Substitutions in a minibinder against a phage gp6-like head-tail connector protein

The target was a phage gp6-like head-tail connector protein, or possibly one domain of it.

Target sequence: MSYTLVEQVKIRLKQFHIEEVEDEVTGEKSDKVVFDEKECNPLIEQLLEQARKEIISRRNYPDTYTQDQIDSDVKNYENIMVNLAVYDRSQAGEAYMASFSENGVSRTWKDRESLFVGVFPFVKAM

Starting binder, 89 residues: NQQRQQFNQQYMQQQMQKFEQHMRNNIDDQLEELDEELEEMDEEEDHGGSKKSRKRAFKRLRKFKKEQLLKQAKAFMKQKKQYLRDLLQ

Co-folded model of the target and the binder:
């Protein structure tokens, strides 16, 4: 079973439900993951693209890397992209709600850096 | 120069062991988040008999995530090793 990055973010945000479907020909029953809140998809896509750009920046690819090589390498970090998008989507909601209660969000930035574990920059000769 | 190579190899081995443990803990933590969700589903009332269907689907989602995290860990170990080699040149 394969899920797109948007779908993986939605799984983490609990923006899905399960429908049981029956094959009209065979009568076989199966479970289908149905994703909710489709109006949020453009924002999730934006957060994933932001995460992708941050990873590329931190990787510090040599000038000899082509765009195809960068795109191929970035696929190794798709779970980190999902984690970042989930984090930023969750924090965006908390920051909005915090305008009604209190200010106390500085702890959040420390946790975000830990999501980049595994992103190592290329070493360049200076 | 032979002593420097042996020191670098021991340092690299130690750093890779620490990183591997960190990756294993990270995988376990992310999977435990999903396991907590499954436990919450077990405590829910069975509305219309779909509870078993939801649990099966959630277990498939967990399997997918575990497979992705293991692939990621394998790639990160390889890349961390290369990063350390480049630093220690």
């Amino acid at each position: 079973m394969s899920y797109t990055l948007v779908e993986q973010v939605k799984i983490r945000l609990k923006q899905f439900h399960i429908e049981e479907v029956e094959d009209e020909v065979t009568g076989e029953k199966s479970d289908k993951v149905v994703f909710d809140e489709k109006e949020c998809n453009p924002l999730i896509e934006q957060l994933l693209e932001q995460a992708r750009k941050e990873i590329i920046s931190r990787r510090n690819y040599p000038d000899t890397y082509t765009q195809d090589q960068i795109d191929s390498d970035v696929k190794n970090y798709e779970n980190i992209m999902v984690n970042l998008a989930v984090y930023d989507r969750s924090q965006a909601g908390e920051a909005y709600m915090a305008s009604f209660s209190e200010n106390g969000v500085s702890r959040t930035w420390k946790d975000r850096e830990s999501l980049f574990v595994g992103v190592f920059p290329f070493v360049k000769a200076m | 120069n032979q002593q420097r190579q042996q020191f670098n190899q021991q340092y690299m081995q130690q750093q890779m062991q620490k990183f591997e443990q960190h990756m294993r803990n990270n995988i376990d933590d992310q999977l435990e988040e999903l396991d907590e969700e499954l436990e919450e589903m077990d405590e829910e009332e069975d509305h219309g008999g779909s509870k078993k269907s939801r649990k099966r689907a959630f277990k498939r989602l967990r399997k997918f995530k575990k497979e992705q995290l293991l692939k990621q860990a394998k790639a990160f170990m390889k890349q961390k090793k290369q990063y350390l080699r480049d630093l220690l040149q």

The target site ran from a patch around Tyr3, Ile11, Phe16 and Ile18, past helical Asn76, Tyr77 and Asn79, to a loop bearing Val117, Phe120 and Val123. The binder met it with two helices and served as the first incumbent, the best design so far. All structures and changes in binding were computed, not measured.

1. Gln72Asn shortened a helix 2 residue that touched and hydrogen-bonded to target Asn79. The mutant was predicted to bind about as strongly as the incumbent and was not kept. Asn72 bonded to the backbone of target Asn76 instead, probably an even trade.

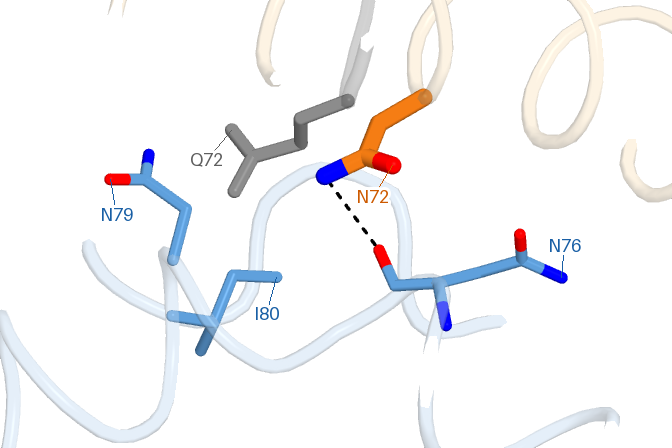
Gln72Asn with target Asn76, Asn79 and Ile80, showing the old side chain in gray, the new one in orange and target residues in blue. In every panel, a dashed line is a polar contact in that particular model; the text counts only contacts that most of the models share.

2. Phe19Thr replaced a helix 1 ring that rested on target Phe120. Predicted binding was far looser. The binder could not be placed reliably, suggesting that a small polar side chain was a poor substitute for aromatic packing.

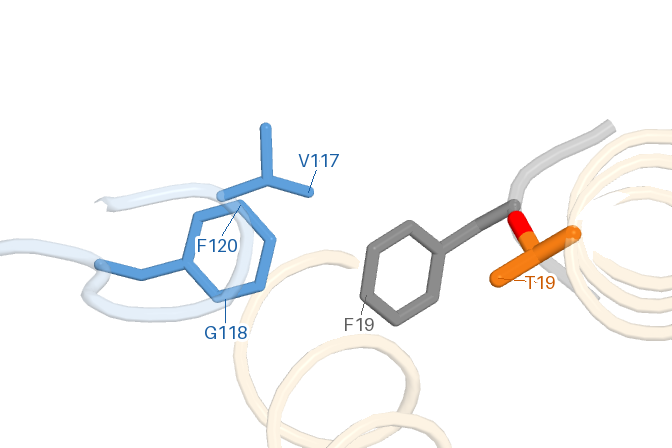
Phe19Thr with target Val117, Gly118 and Phe120.

3. Phe19Val + Leu61Val + Lys80Met changed two residues lying against target Phe120, along with Leu61, which contacted target Tyr3, Ile11 and Phe16. The modelled interface was far less stable. No dependable arrangement emerged; lost hydrophobic bulk was a possible cause, though no substitution could be singled out.

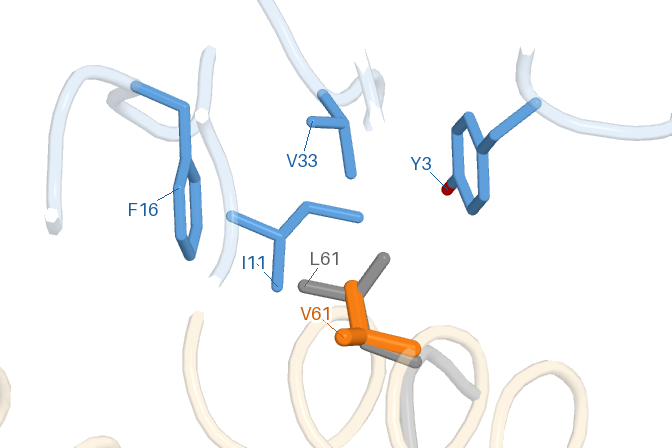
Leu61Val with target Tyr3, Ile11, Phe16 and Val33.

4. Gln30Thr + Arg56Ile + Tyr83Arg altered, respectively, a glancing contact with target Asn79 and Asn83, a salt bridge to target Asp31, and packing against target Phe120, Pro121 and Val123. The mutant was predicted to bind much less strongly. Its position was uncertain, perhaps because a charge pair and a ring were removed together.

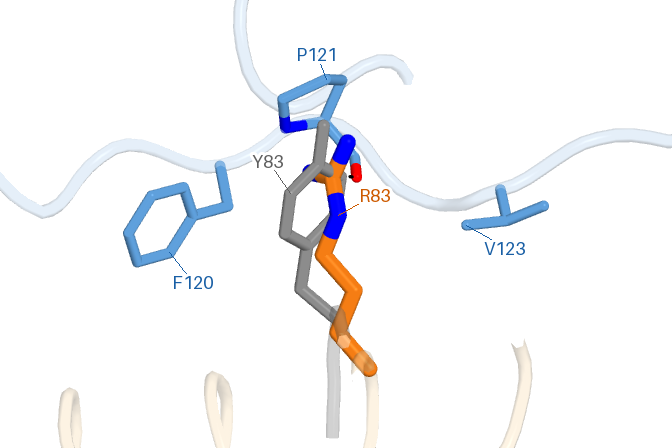
Tyr83Arg with target Phe120, Pro121 and Val123.

5. Phe76Arg put a charge where a helix 2 ring met target Tyr77, Ile80 and Gly118. Computed binding was looser. Arg76 kept those neighbours, but binder Leu61 lost target Tyr3 and Phe16, and binder Phe64 lost target Met1. Partly burying a charge may have been costly and disturbed packing farther along the helix.

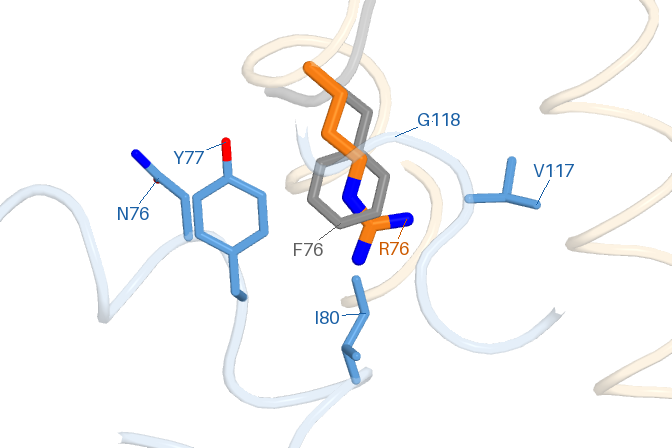
Phe76Arg with target Asn76, Tyr77, Ile80 and Gly118.

6. Tyr83Val exchanged the helix 2 ring that covered target Phe120, Pro121 and Val123. The interface was predicted to be less stable. Val83 made no consistent contact, presumably being too short to reach the loop.

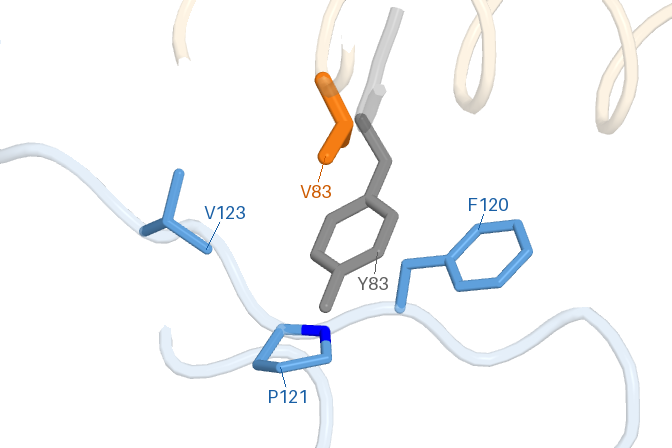
Tyr83Val with target Phe120, Pro121 and Val123.

7. Leu61Pro changed the residue seated among target Tyr3, Ile11 and Phe16. The mutant was expected to bind far less strongly than the incumbent. No reliable complex was found. Proline lacks a backbone amide hydrogen and probably disrupted helix 2 as well as the hydrophobic contact.

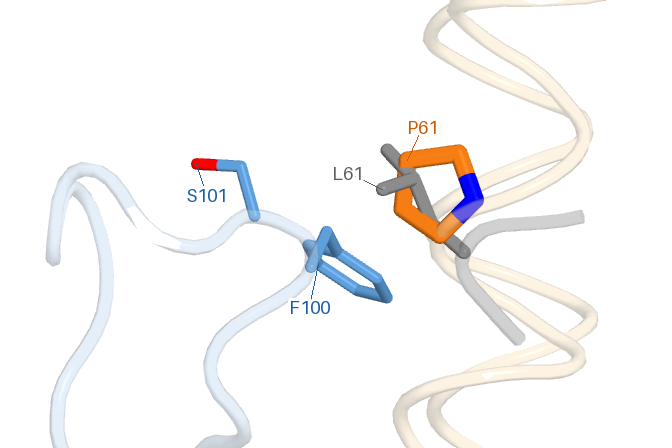
Leu61Pro, with the old binder superimposed on the new pose and target Phe100 and Ser101 drawn.

8. Lys65Asp + Gln72Leu + Lys80Ile reversed a positive charge near target Arg12, replaced the amide bonded to target Asn79, and altered a contact with target Phe120. Predicted binding was much looser. The placement was too uncertain to explain why, or to show whether the charge reversal had helped.

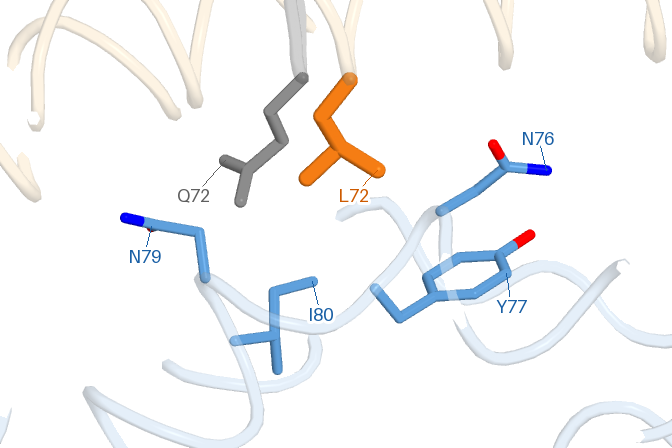
Gln72Leu with target Asn76, Tyr77, Asn79 and Ile80.

9. Phe19Leu + Glu33His + Lys80Arg changed two neighbours of target Phe120 and the glutamate paired with target Arg12. The computed interface was far less stable. The binder had no well-defined position, and losing either the ring or the salt bridge could have contributed.

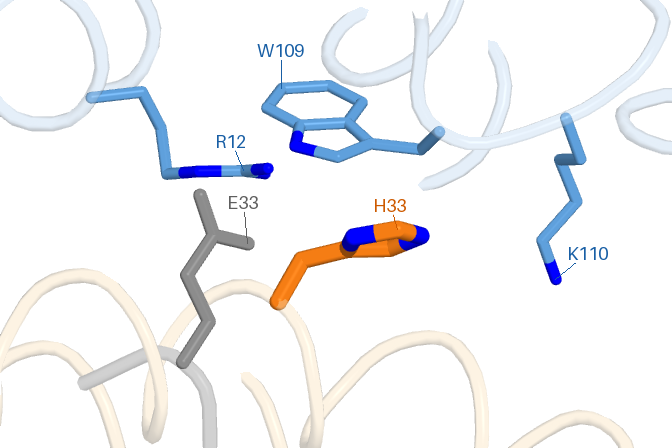
Glu33His with target Arg12, Trp109 and Lys110.

10. Phe19Met swapped the ring on target Phe120 for a flexible hydrophobic chain. The mutant was predicted to bind less strongly, so the starting design remained the incumbent. Placement was again unreliable, but the penalty was smaller than with threonine, suggesting that methionine partly stood in for the ring.

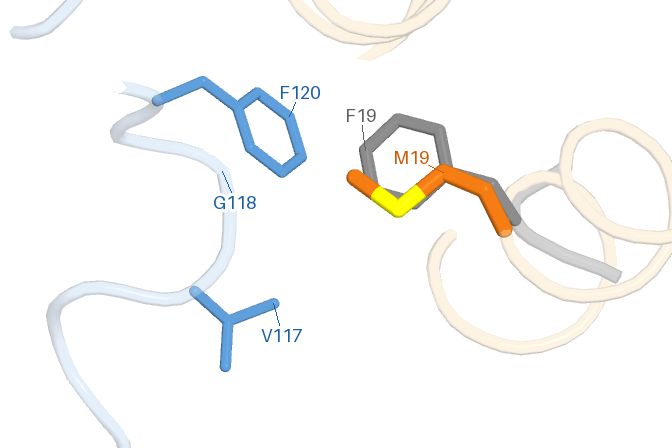
Phe19Met with target Val117, Gly118 and Phe120.

11. Phe76Gln put a neutral amide in place of the ring against target Tyr77, Ile80 and Gly118. Modelled binding was far tighter, and this mutant became the incumbent. Gln76 still touched target Tyr77 and added a hydrogen bond to the backbone of target Asn76. Binder Phe19, Leu69 and Gln72 gained packing against target Val117, Asn79 and Asn76, respectively, although Gln72 lost a hydrogen bond to Asn79. Glutamine probably satisfied the target backbone without the cost of arginine's charge.

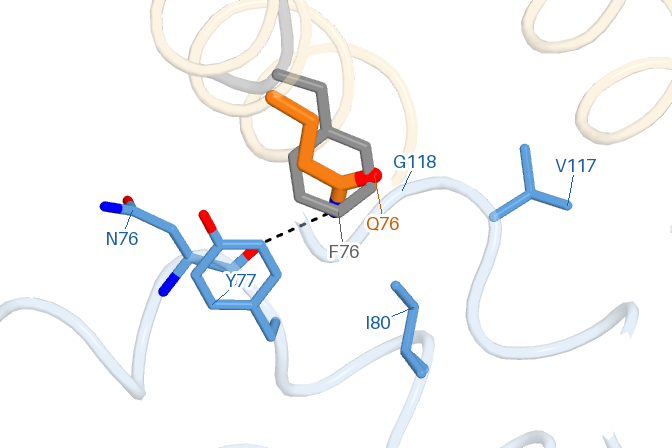
Phe76Gln with target Asn76, Tyr77, Ile80 and Gly118.

12. Phe19Val + Leu69Tyr + Lys80Gln changed the ring spanning target Val117, Gly118 and Phe120, a leucine on target Asn79, and a lysine on target Phe120. The predicted interface was much less stable. Val19 lost target Gly118 and Tyr69 only grazed target Asn79, while Gln80 kept its contact. The result fitted a preference for phenylalanine at binder position 19 without isolating it.

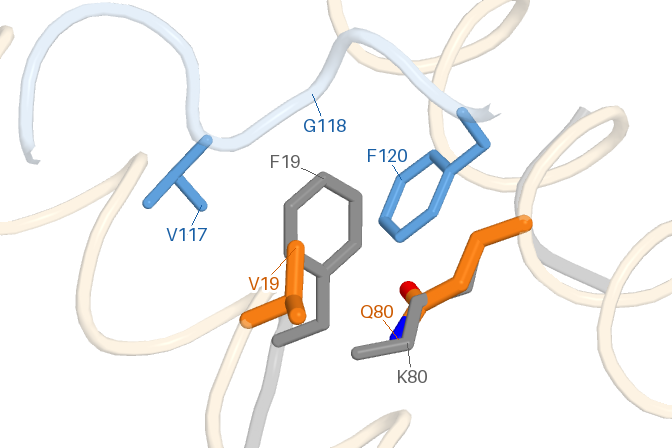
Phe19Val + Lys80Gln with target Val117, Gly118 and Phe120.

13. Gln30Glu charged a helix 1 residue that brushed target Arg12, Asn79 and Asn83. The mutant was computed to bind about as strongly as the incumbent and was set aside. Glu30 hydrogen-bonded to both target asparagines, but binder Gln72 lost its hold on target Glu78, possibly cancelling the gain.

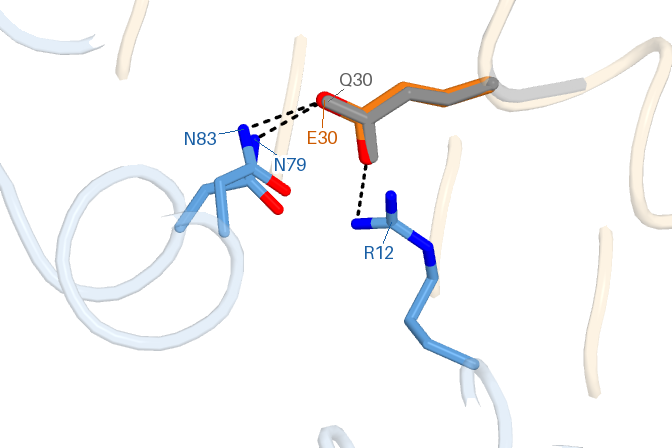
Gln30Glu with target Arg12, Asn79 and Asn83.

14. Gln72Lys replaced an amide that now lay against target Asn76, Glu78 and Asn79 and bonded to the backbone of the last two. Predicted binding was far looser. No trustworthy placement resulted; a long, charged side chain probably could not reproduce the amide's hydrogen bonds.

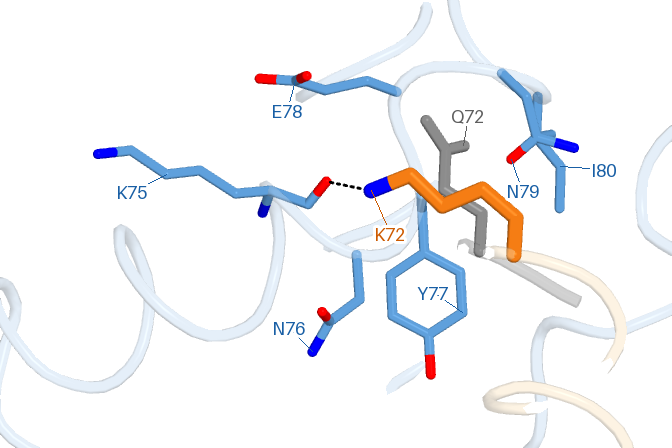
Gln72Lys with target Lys75 through Ile80.

15. Arg60Tyr + Leu61Tyr + Phe64His changed an arginine paired with target Asp31 and two hydrophobic residues on the patch around target Tyr3. The modelled interface was about as stable as before, and the incumbent stayed. The binder shifted: Tyr60 bonded to target Ser2, Tyr61 spread across target Met1, Tyr3, Gln8, Ile11 and Arg12, and His64 touched target Met1. New contacts apparently balanced lost packing against target Phe16 and Ile18.

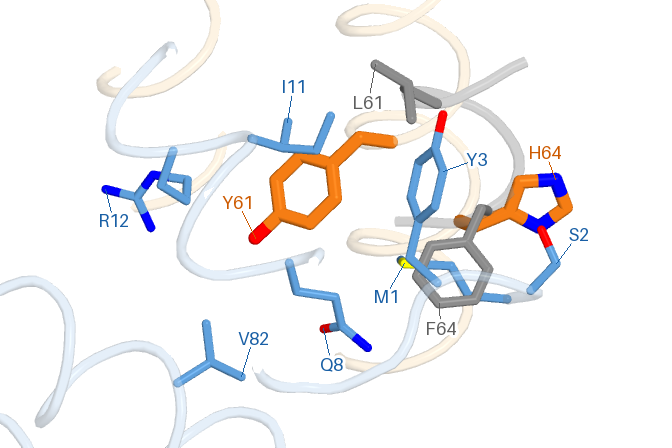
Leu61Tyr + Phe64His with target Met1, Ser2, Tyr3, Gln8, Ile11 and Arg12.

16. Leu87Asp placed an acid near the end of helix 2, where leucine lightly touched target Val123. The mutant was predicted to bind much less strongly. Asp87 made no lasting contact, and binder Phe19 lost target Val117. A charge may have been unwelcome beside the hydrophobic loop, but the contacts hardly explained so large a drop.

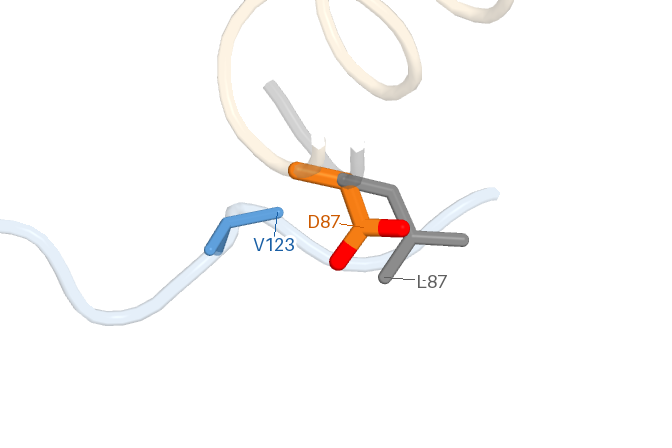
Leu87Asp with target Val123.

17. Gln72Thr put a short, branched side chain in place of the amide contacting target Asn76, Glu78 and Asn79. Computed binding was much looser. Thr72 retained only packing against target Asn79, and binder Gln76 lost its backbone bond and its contact with target Tyr77. The two binder positions seemed to support each other.

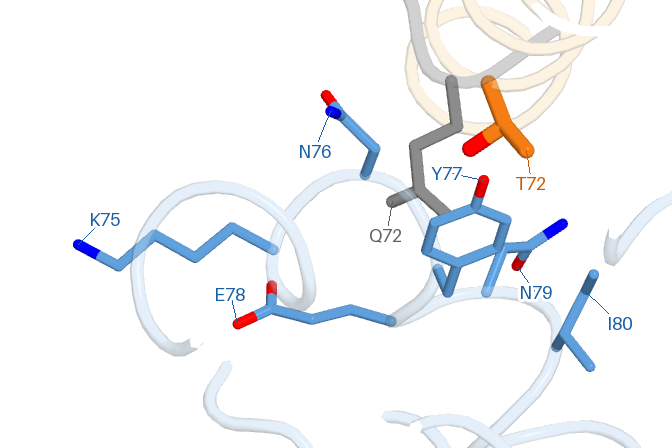
Gln72Thr with target Lys75 through Ile80.

18. Lys65Ile + Gln72Asn + Lys80Phe removed the positive charge near target Arg12, shortened the amide bonded to target Glu78 and Asn79, and replaced the lysine on target Phe120. The interface was predicted to be more stable, and this mutant became the incumbent. Ile65 had no regular partner, Asn72 bonded to the backbone of target Lys75, Asn76 and Asn79, and Phe80 lay against target Phe120. Binder Glu40 and Met41 also gained contacts with target Lys14. Reduced repulsion, backbone bonding and aromatic packing may all have helped, but their shares were unresolved; Gln72Asn alone had been about neutral in the starting design.

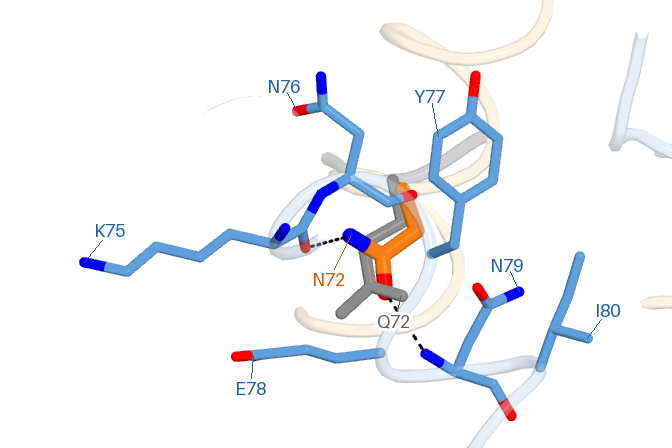
Gln72Asn with target Lys75 through Ile80.

The best design overall carried Lys65Ile + Gln72Asn + Phe76Gln + Lys80Phe. It had a confidently modelled interface and was predicted to bind far more strongly than the start.

Final sequence: NQQRQQFNQQYMQQQMQKFEQHMRNNIDDQLEELDEELEEMDEEEDHGGSKKSRKRAFKRLRKFIKEQLLKNAKAQMKQFKQYLRDLLQ

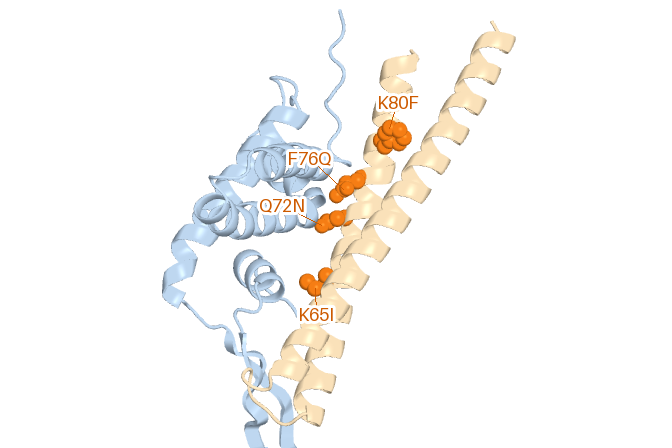
The final complex, with the target in pale blue, the binder in pale orange and the side chains that differ from the start as orange spheres.

The predictions favored a binder with neutral amides between two hydrophobic patches. In the middle, binder Gln76 and an asparagine or glutamine at 72 hydrogen-bonded to the backbone around target Asn76, with Phe76Gln the only gain traced to a single substitution. The target's Phe120 loop favored rings at binder 19 and 83 and leucine over aspartate at 87. Binder Phe80 joined that cluster, although it appeared, like Ile65, only in combination. At the other end, binder Phe58, Leu61 and Phe64 covered the patch around target Tyr3 and Phe16, while binder Arg56 and Arg60 paired with target Asp31; this region also tolerated a different set of large side chains. The predictions disfavored non-aromatic replacements at binder 19 or 83, positive charge at 72 or 76, threonine at 72, aspartate at 87 and proline at 61.